# Mutating an antibody Fv against ribosomal protein bL25

The target is large ribosomal subunit protein bL25 from Pseudomonadota: MSYELIAAKRVDLGTGASRRLRRAGKLPAVVYGAGKDAVSLELDHNTLYHAVKHADFHTSVLELVIDGQKEQVKVAAFQMHPYKQQVLHIDFARV

The starting heavy (HC) and light (LC) chains, each numbered sequentially: VH: EVQLLESGGGLVQPGGSLRLSCAASGFTSNVITDSWVRQAPGKGLEWVSAIHLALRDIYYADSVKGRFTISRDNSKNTLYLQMNSLRAEDTAVYYCVKESLIRGEPVAVPADSWGRGTTVTVSS VL: QSVLTQPPSVSEAPGQRVTIACSGSSSNIELMPISWYQQLPGKAPTLLIYYNNKRPSGVSDRFSGSKSGTSASLAISGLQSEDEADYYCAAGGFIGGGGVFGGGTKVTVL

Folding the sequences together gives this model.
């Protein structure tokens, strides 16, 4: 499958900001690598949760659309809540 | 190539406090997450606390919330764990652990560096 | 421990293959990457396998990992006396609010 993920840049960081995002149905994320600075992001949680259920999501090159600009990325890391159907965060590496 | 050295362990009475430190040397610019993991005598590994450096998110295990505080001094490349209101069940070897990016590998390497550990004993 | 279950011990003769099971009790484990750690007696753990089946540089290809659904397995082929250690699986690529360790498996070389 091909995957396109819509993201927006964050300005507020840290545990409190991340909790507010999760309460709003979003999740914190970051993109890094390829010699560029890390960019902190937010994504829609349920869209991402549906995508991570597919095994090929974890091995595919993804299109990450950040405020309308596309980047090619792969999953670098992510964390699930051990019991809840909740992604806590996801990290992307630029390809 | 990252070298991690924990310190600050010792013998303390219940209700006491200790501050653990983890000094990092070598190449640390690729670290994503700083963590503390502990191991009680004869027991398995237990995650304690972590900082995701880019998100600035801090996480604690339920067993230590409100008693332990993780922090980092970036200028000294040092990770800290302030442990207050210590209990007998906090007795363990405490390890400093890092998750890092490695050149040529898009997937971050979890716990690719471990320190030697520092021992905390909480005893009456 | 409650989320990831490992047998407490396994043993095999030198040169043989041993497998260590890591069974998840939650459907979330199916979605989480698995890592494996070796802890030699008196030493800190070291990483053997990450992201289900990847080996870091310097780890022998005698160690291999696999995952199917909520179950994962570490295999050690050509078992050697220096492989006597405790082995832990872990779920999640980020230690913290969602990362969990299995209870550990002691490998004995007969």
């Amino acid at each position: 499958m091909s995957y396109e993920l819509i993201a927006a840049k964050r300005v507020d960081l840290g545990t409190g900001a991340s909790r507010r995002l999760r309460r709003a149905g979003k999740l914190p994320a970051v993109v890094y690598g390829a010699g560029k600075d890390a960019v902190s992001l937010e994504l829609d949680h349920n869209t991402l949760y549906h995508a991570v259920k597919h095994a090929d999501f974890h091995t595919s090159v993804l299109e990450l659309v950040i405020d309308g600009q596309k980047e090619q990325v792969k999953v670098a890391a992510f964390q699930m809540h051990p019991y809840k159907q909740q992604v806590l965060h996801i990290d992307f590496a630029r390809v | 190539e990252v070298q991690l050295l924990e310190s600050g362990g010792g013998l303390v009475q219940p209700g006491g406090s200790l501050r653990l430190s983890c000094a990092a040397s070598g190449f640390t610019s690729n670290v994503i997450t700083d963590s503390w993991v502990r191991q009680a005598p004869g027991k398995g590994l237990e995650w304690v606390s972590a900082i995701h450096l880019a998100l600035r998110d801090i996480y604690y295990a339920d067993s230590v919330k409100g008693r332990f505080t993780i922090s980092r001094d970036n200028s000294k490349n040092t990770l800290y764990l302030q442990m207050n209101s210590l209990r007998a069940e906090d007795t363990a070897v405490y390890y400093c652990v890092k998750e890092s990016l490695i050149r040529g590998e898009p997937v971050a390497v979890p716990a690719d560096s471990w320190g030697r550990g520092t021992t905390v004993t909480v005893s009456s | 421990q409650s989320v990831l279950t490992q047998p407490p011990s396994v043993s095999e003769a030198p040169g043989q293959r041993v497998t260590i099971a890591c069974s998840g009790s939650s459907s979330n484990i199916e979605l989480m990457p698995i890592s494996w750690y070796q802890q030699l007696p008196g030493k800190a753990p070291t990483l053997l396998i990450y992201y289900n089946n990847k080996r870091p540089s310097g780890v022998s290809d005698r160690f291999s990992g696999s995952k199917s659904g909520t179950s994962a397995s570490l295999a050690i082929s050509g078992l050697q006396s220096e492989d006597e250690a405790d082995y832990y699986c872990a779920a999640g690529g980020f230690i913290g609010g969602g990362g969990v360790f299995g209870g550990g498996t002691k490998v004995t070389v007969l």

All structures and binding verdicts here are computed predictions, not measurements.

## Lysine in place of both LC Ser26 and LC Gly99

LC Ser26 hydrogen-bonds to the backbone of target Pro82, and LC Gly99 grazes target Gln79. Are the lysines harmful or helpful? Harmful, the prediction says. Neither holds a contact, and the binder shifts, losing HC Ala108's backbone bond to target Ala76. The starting design remains the template, the best so far.

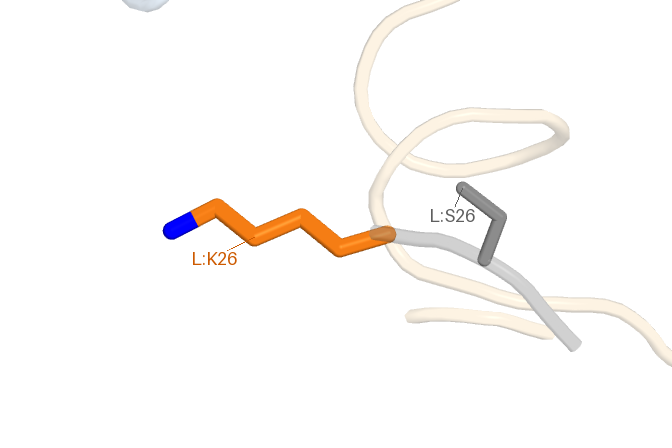
Lysine (orange) in place of LC Ser26 (gray, overlaid on the new pose), with no target residue (otherwise blue) near enough to draw. Only one of the repeated predictions is pictured each time, with dashes for its possible hydrogen bonds; the discussion ignores those that don't recur across predictions.

## Tyrosine in place of LC Met32

LC Met32, in CDR-L1, rests against target Met80. Is this variant worth pursuing? Yes, it is predicted to bind better. The tyrosine lies along target Phe78, Gln79 and Met80, hydrogen-bonding to Gln79 and the Met80 backbone. A broad ring probably covers this strand better. This becomes the template.

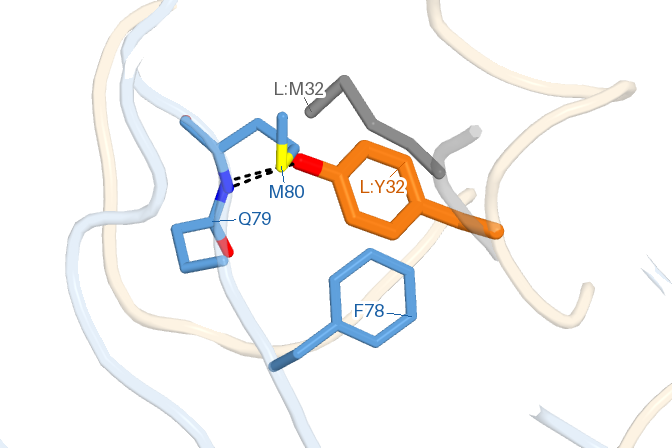
Tyrosine in place of LC Met32, with target Phe78, Gln79 and Met80.

## Tyrosine in place of both HC Pro106 and LC Pro33

HC Pro106, in CDR-H3, touches target Lys74 and Val95, while LC Pro33 has no lasting partner. Would this variant bind better or worse? Better; modelled binding improves. HC Tyr106 adds target Ala93 and Arg94, and LC Tyr33 meets target Phe78 and hydrogen-bonds to His58. Either ring may help by covering more surface. Both enter the template.

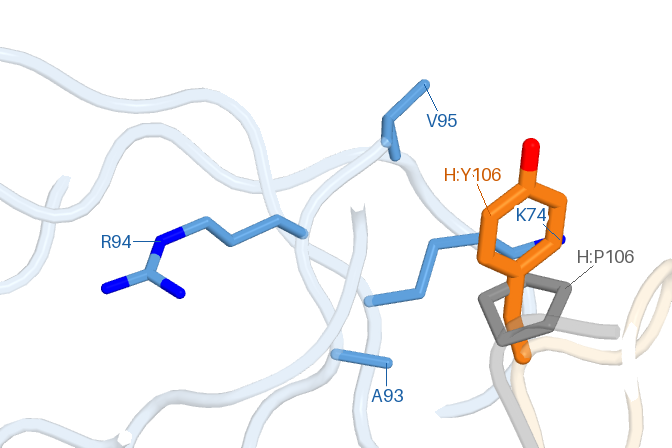
Tyrosine in place of HC Pro106, with target Lys74, Ala93, Arg94 and Val95.

## Valine in place of HC Glu99, aspartate in place of LC Gly93

HC Glu99 grazes target Ala77, and LC Gly93, in CDR-L3, pairs backbones with target Phe78. Do these mutations hurt or help? They hurt predicted binding badly. The valine finds no steady partner, and the aspartate only brushes target Gln79 and Met80. The lost backbone bond may depend on glycine's flexibility.

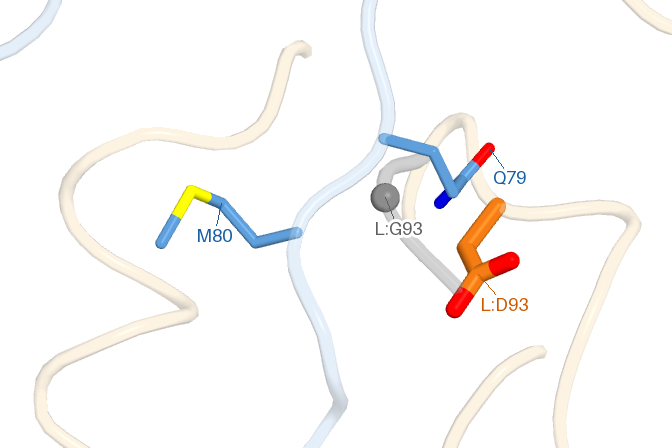
Aspartate in place of LC Gly93, with target Gln79 and Met80.

## Histidine in place of HC Tyr59, aspartate in place of LC Asn28

HC Tyr59 skims target Arg22 and His89, and LC Asn28 skims target His81 and Pro82. Is this pair worth pursuing? No, computed binding is weaker. Neither newcomer holds a contact, and LC Leu31 leaves target Lys53. These small changes do not clearly explain the drop.

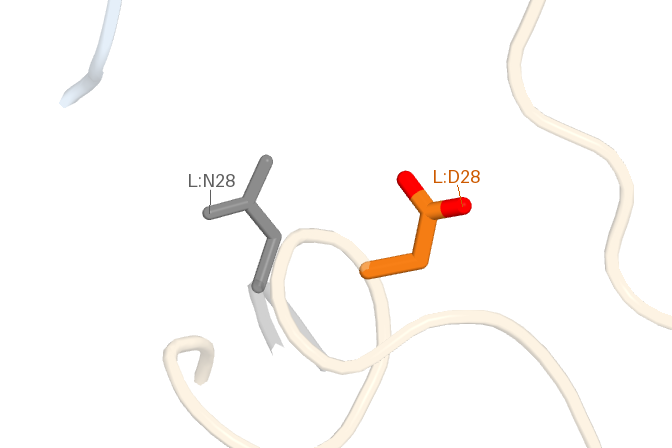
Aspartate in place of LC Asn28, with no target residue near enough to draw.

## Proline in place of HC Tyr106, glutamate in place of LC Gly96

HC Tyr106 covers target Lys74 and Ala93 through Val95, while LC Gly96's backbone bonds to target Gln79. Should we expect better or worse binding? Much worse. The proline keeps only target Lys74, and the glutamate forms a salt bridge with target Arg19. That bridge seemingly cannot repay losing the ring and the backbone bond.

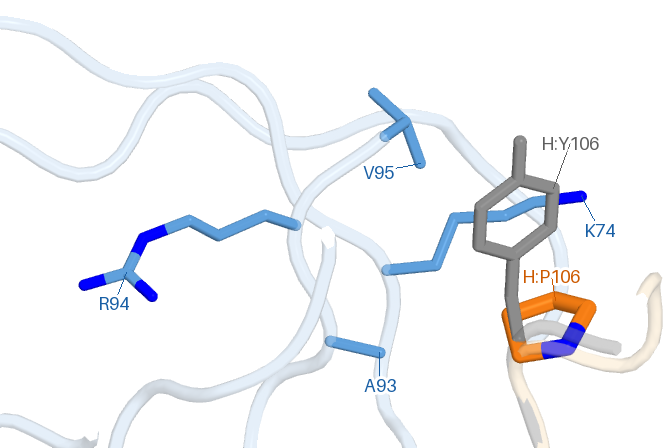
Proline in place of HC Tyr106, with target Lys74, Ala93, Arg94 and Val95.

## Tryptophan in place of LC Leu31, arginine in place of LC Gly93

LC Leu31 touches target Lys53, Phe78 and Met80, and LC Gly93 bonds to that phenylalanine's backbone. Is the added bulk harmful or helpful? Harmful, in the model. The tryptophan retains only target Lys53. The arginine meets target Ala77 and Phe78, hydrogen-bonds to His89 and pairs with Asp91, but the lost backbone bond and leucine packing may matter more.

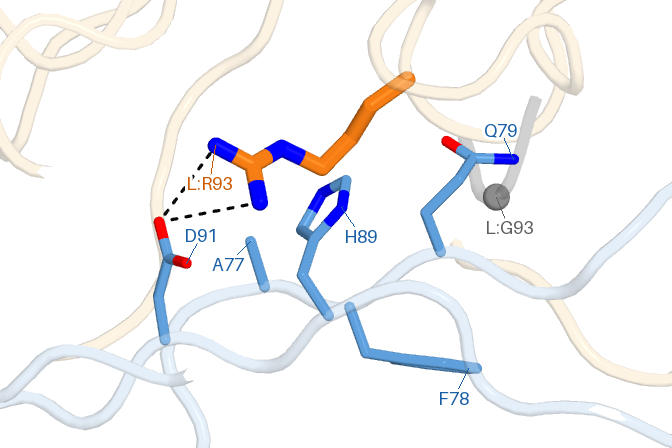
Arginine in place of LC Gly93, with target Ala77, Phe78, His89 and Asp91.

## Lysine in place of HC His52, valine in place of LC Gly92

HC His52, in CDR-H2, hydrogen-bonds to target Asp91, and LC Gly92 brushes target Phe78. Does this variant merit pursuit? No, predicted binding falls sharply. The lysine touches target His89 and forms a salt bridge with Asp91, while the valine stays marginal. Burying a flexible, charged side chain may be costly, or the valine may strain its loop.

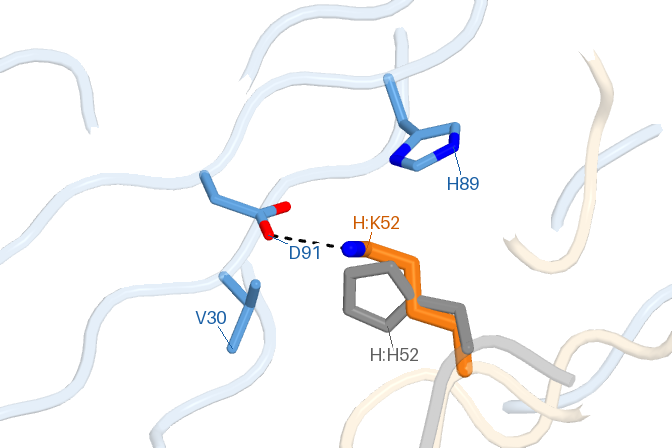
Lysine in place of HC His52, with target Val30, His89 and Asp91.

## Serine in place of HC Tyr59, isoleucine in place of HC Leu101

HC Tyr59 grazes target Arg22 and His89, and HC Leu101 sits against target Tyr32 and Ala93. If ordered, would this variant bind better or worse? Worse; computed binding drops. The serine holds no contact, and the isoleucine loses target Ala93, perhaps because branching nearer the backbone alters its reach.

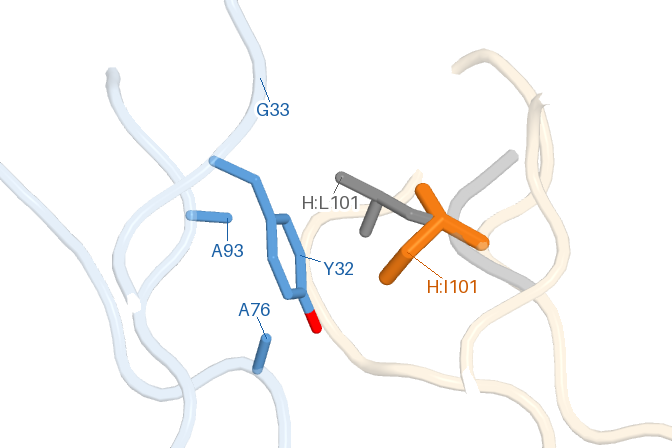
Isoleucine in place of HC Leu101, with target Tyr32 and Ala93.

## Tryptophan in place of LC Tyr32

LC Tyr32 lies against target Phe78 and Met80. Is a larger ring harmful or helpful? Neither, by prediction. The tryptophan trades target Phe78 for Pro82, still touching Met80 and bonding to its backbone. Either aromatic seems to suit this patch, and the template keeps tyrosine.

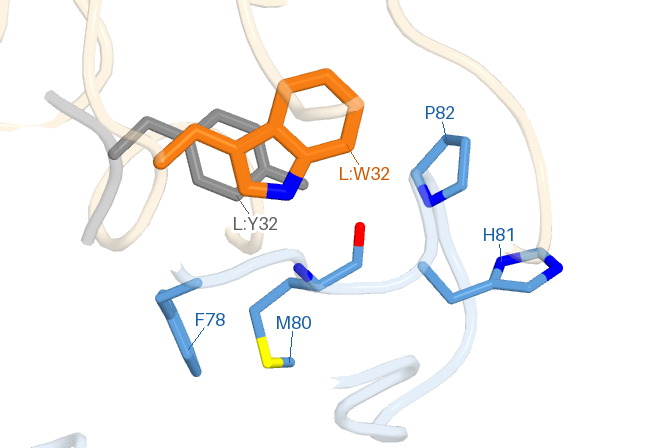
Tryptophan in place of LC Tyr32, with target Phe78, Met80 and Pro82.

## Isoleucine in place of both HC Leu101 and HC Tyr106

Together these CDR-H3 residues cover target Tyr32, Lys74 and Ala93 through Val95. Are the isoleucines worth pursuing? No, modelled binding is far weaker. HC Ile101 keeps only target Tyr32, and HC Ile106 only target Ala93. The loop probably covers too little of these strands.

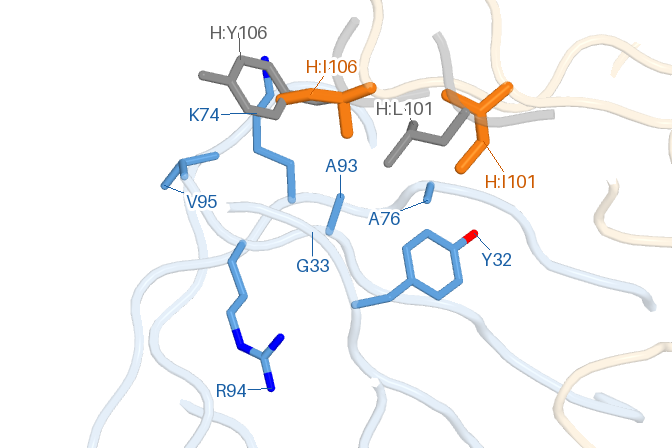
Isoleucine in place of HC Leu101 and HC Tyr106, with target Tyr32, Lys74 and Ala93.

## Tyrosine in place of HC Asp57

HC Asp57 hydrogen-bonds to target Ser18 and the Thr15 backbone, and forms a salt bridge with Arg22. Would tyrosine bind better or worse? Far worse, the model suggests. It merely brushes target Thr15. A small, negative side chain appears to fit this helix's donors and positive charge as a bulky neutral ring cannot.

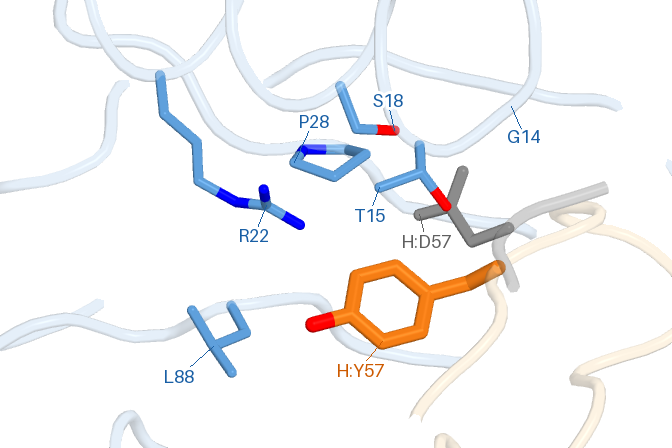
Tyrosine in place of HC Asp57, with target Thr15, Ser18 and Arg22.

## Tyrosine in place of HC Ala54, proline in place of LC Tyr33

HC Ala54 touches target Val30 and bonds through its backbone to Ser40, while LC Tyr33 engages target His58 and Phe78. Is this exchange harmful or helpful? Helpful, by prediction. HC Tyr54 spreads across target Val30, Tyr32 and Ala38, whereas the proline holds no contact. The new hydrophobic packing plausibly outweighs the losses. Both mutations enter the template.

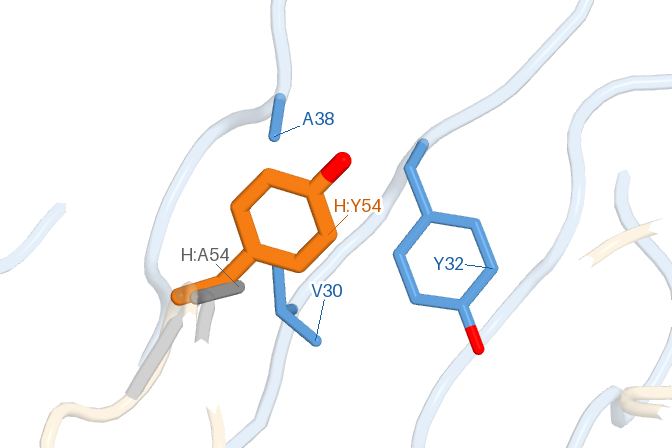
Tyrosine in place of HC Ala54, with target Val30, Tyr32 and Ala38.

## Proline in place of HC Tyr106, glutamate in place of LC Gly96, revisited

HC Tyr106 still covers target Lys74 and Ala93 through Val95, but LC Gly96 now only skims target Gln79. Is the pair worth pursuing here? No, predicted binding weakens. The proline loses target Ala93 and Arg94, and the glutamate just grazes target Gln79 and Leu88. Reduced coverage is again a likely cause.

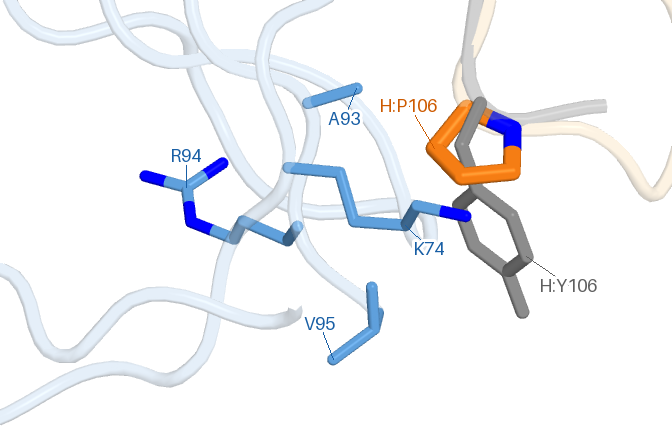
Proline in place of HC Tyr106, with target Lys74, Ala93, Arg94 and Val95.

## Asparagine in place of HC Tyr54

HC Tyr54 rests on target Val30, Tyr32 and Ala38. Would asparagine bind better or worse? Worse; computed binding drops steeply. It exchanges that packing for a hydrogen bond to target Ser40, and neighbouring HC Leu55 loses target Gly14, Pro28 and Ala29. The ring probably both covers a hydrophobic patch and steadies CDR-H2.

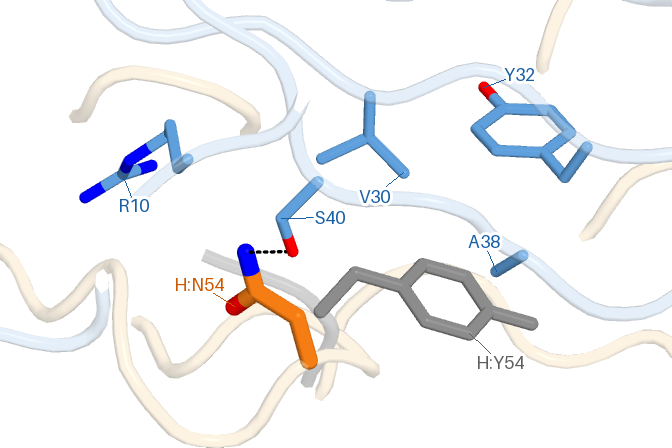
Asparagine in place of HC Tyr54, with target Val30, Tyr32, Ala38 and Ser40.

## Asparagine in place of HC His52, arginine in place of LC Ile95

HC His52 bonds to target Asp91, and LC Ile95 leans on target His89. Do these mutations hurt or help? They hurt modelled binding. The asparagine has no steady partner, while the arginine keeps target His89 and pairs with Asp91. A salt bridge again seems a poor substitute for the histidine's fit.

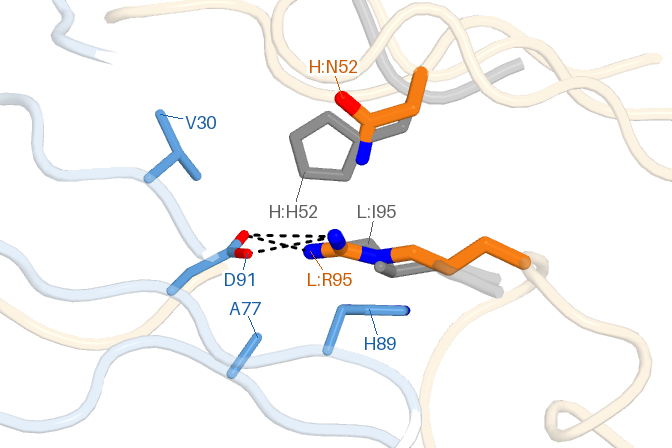
Asparagine in place of HC His52 and arginine in place of LC Ile95, with target His89 and Asp91.

## Asparagine in place of HC Leu55, isoleucine in place of LC Tyr32

HC Leu55 nestles among target Pro28, Ala29, Val30 and His89, pairing backbones with Gly14. LC Tyr32 engages target Phe78 through Met80. Is this variant worth pursuing? No, it is expected to bind far worse. The asparagine only hydrogen-bonds to target His89, the isoleucine touches only target Met80, and HC Asp57 trades target Arg22 for Arg10. Lost packing at either site could be responsible.

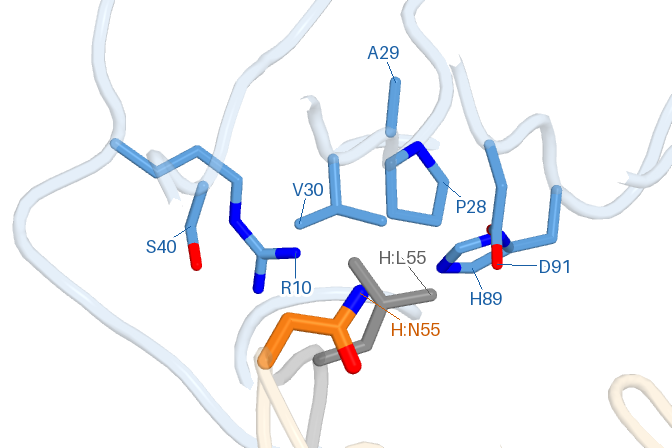
Asparagine in place of HC Leu55, with target Pro28, Ala29, Val30 and His89.

## Isoleucine in place of HC Tyr106, methionine in place of LC Ile95

HC Tyr106 spans target Lys74 and Ala93 through Val95, and LC Ile95 touches target His89. If ordered, would this variant bind better or worse? Worse; predicted binding drops. The methionine preserves its contact, but the isoleucine loses target Ala93 and Arg94, making the missing ring the likelier cause.

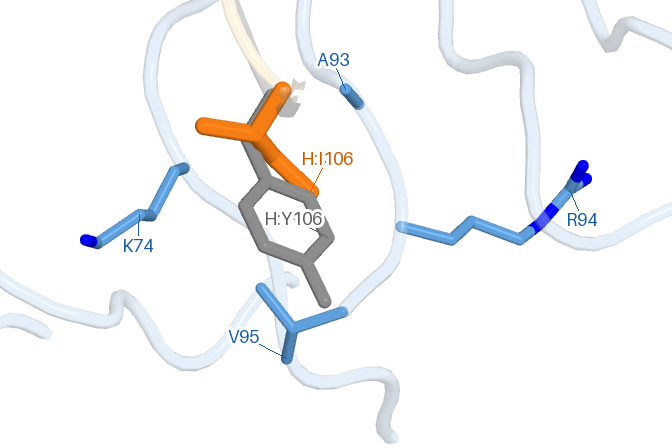
Isoleucine in place of HC Tyr106, with target Lys74, Ala93, Arg94 and Val95.

## What bL25 wants from a binder

The best design carries tyrosine in place of HC Ala54, HC Pro106 and LC Met32, and is predicted to bind far better than the start: VH: EVQLLESGGGLVQPGGSLRLSCAASGFTSNVITDSWVRQAPGKGLEWVSAIHLYLRDIYYADSVKGRFTISRDNSKNTLYLQMNSLRAEDTAVYYCVKESLIRGEYVAVPADSWGRGTTVTVSS VL: QSVLTQPPSVSEAPGQRVTIACSGSSSNIELYPISWYQQLPGKAPTLLIYYNNKRPSGVSDRFSGSKSGTSASLAISGLQSEDEADYYCAAGGFIGGGGVFGGGTKVTVL

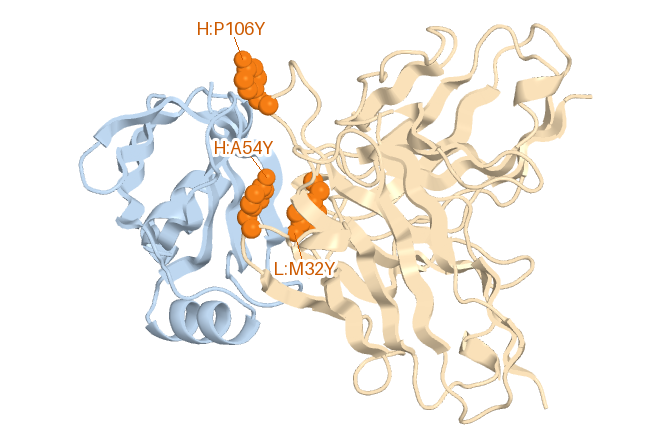
The final complex, with the target pale blue, the binder pale orange and the changed side chains as orange spheres.

The predictions favor aromatic rings against the target's strands: HC Tyr54 over target Val30, Tyr32 and Ala38, HC Tyr106 over target Lys74 and Ala93 through Val95, and tyrosine or tryptophan at LC position 32 beside target Met80. They also favor the small, acidic HC Asp57 facing target Ser18 and Arg22.

Paired mutations, which are also the only evidence for HC Tyr106, more tentatively support hydrophobic HC Leu55, HC Leu101 and LC Leu31, the hydrogen bond from HC His52 to target Asp91, and flexible LC Gly93.

The predictions argue against shrinking the key rings, making hydrophobic contacts polar, or giving up close packing and backbone bonds for a new salt bridge.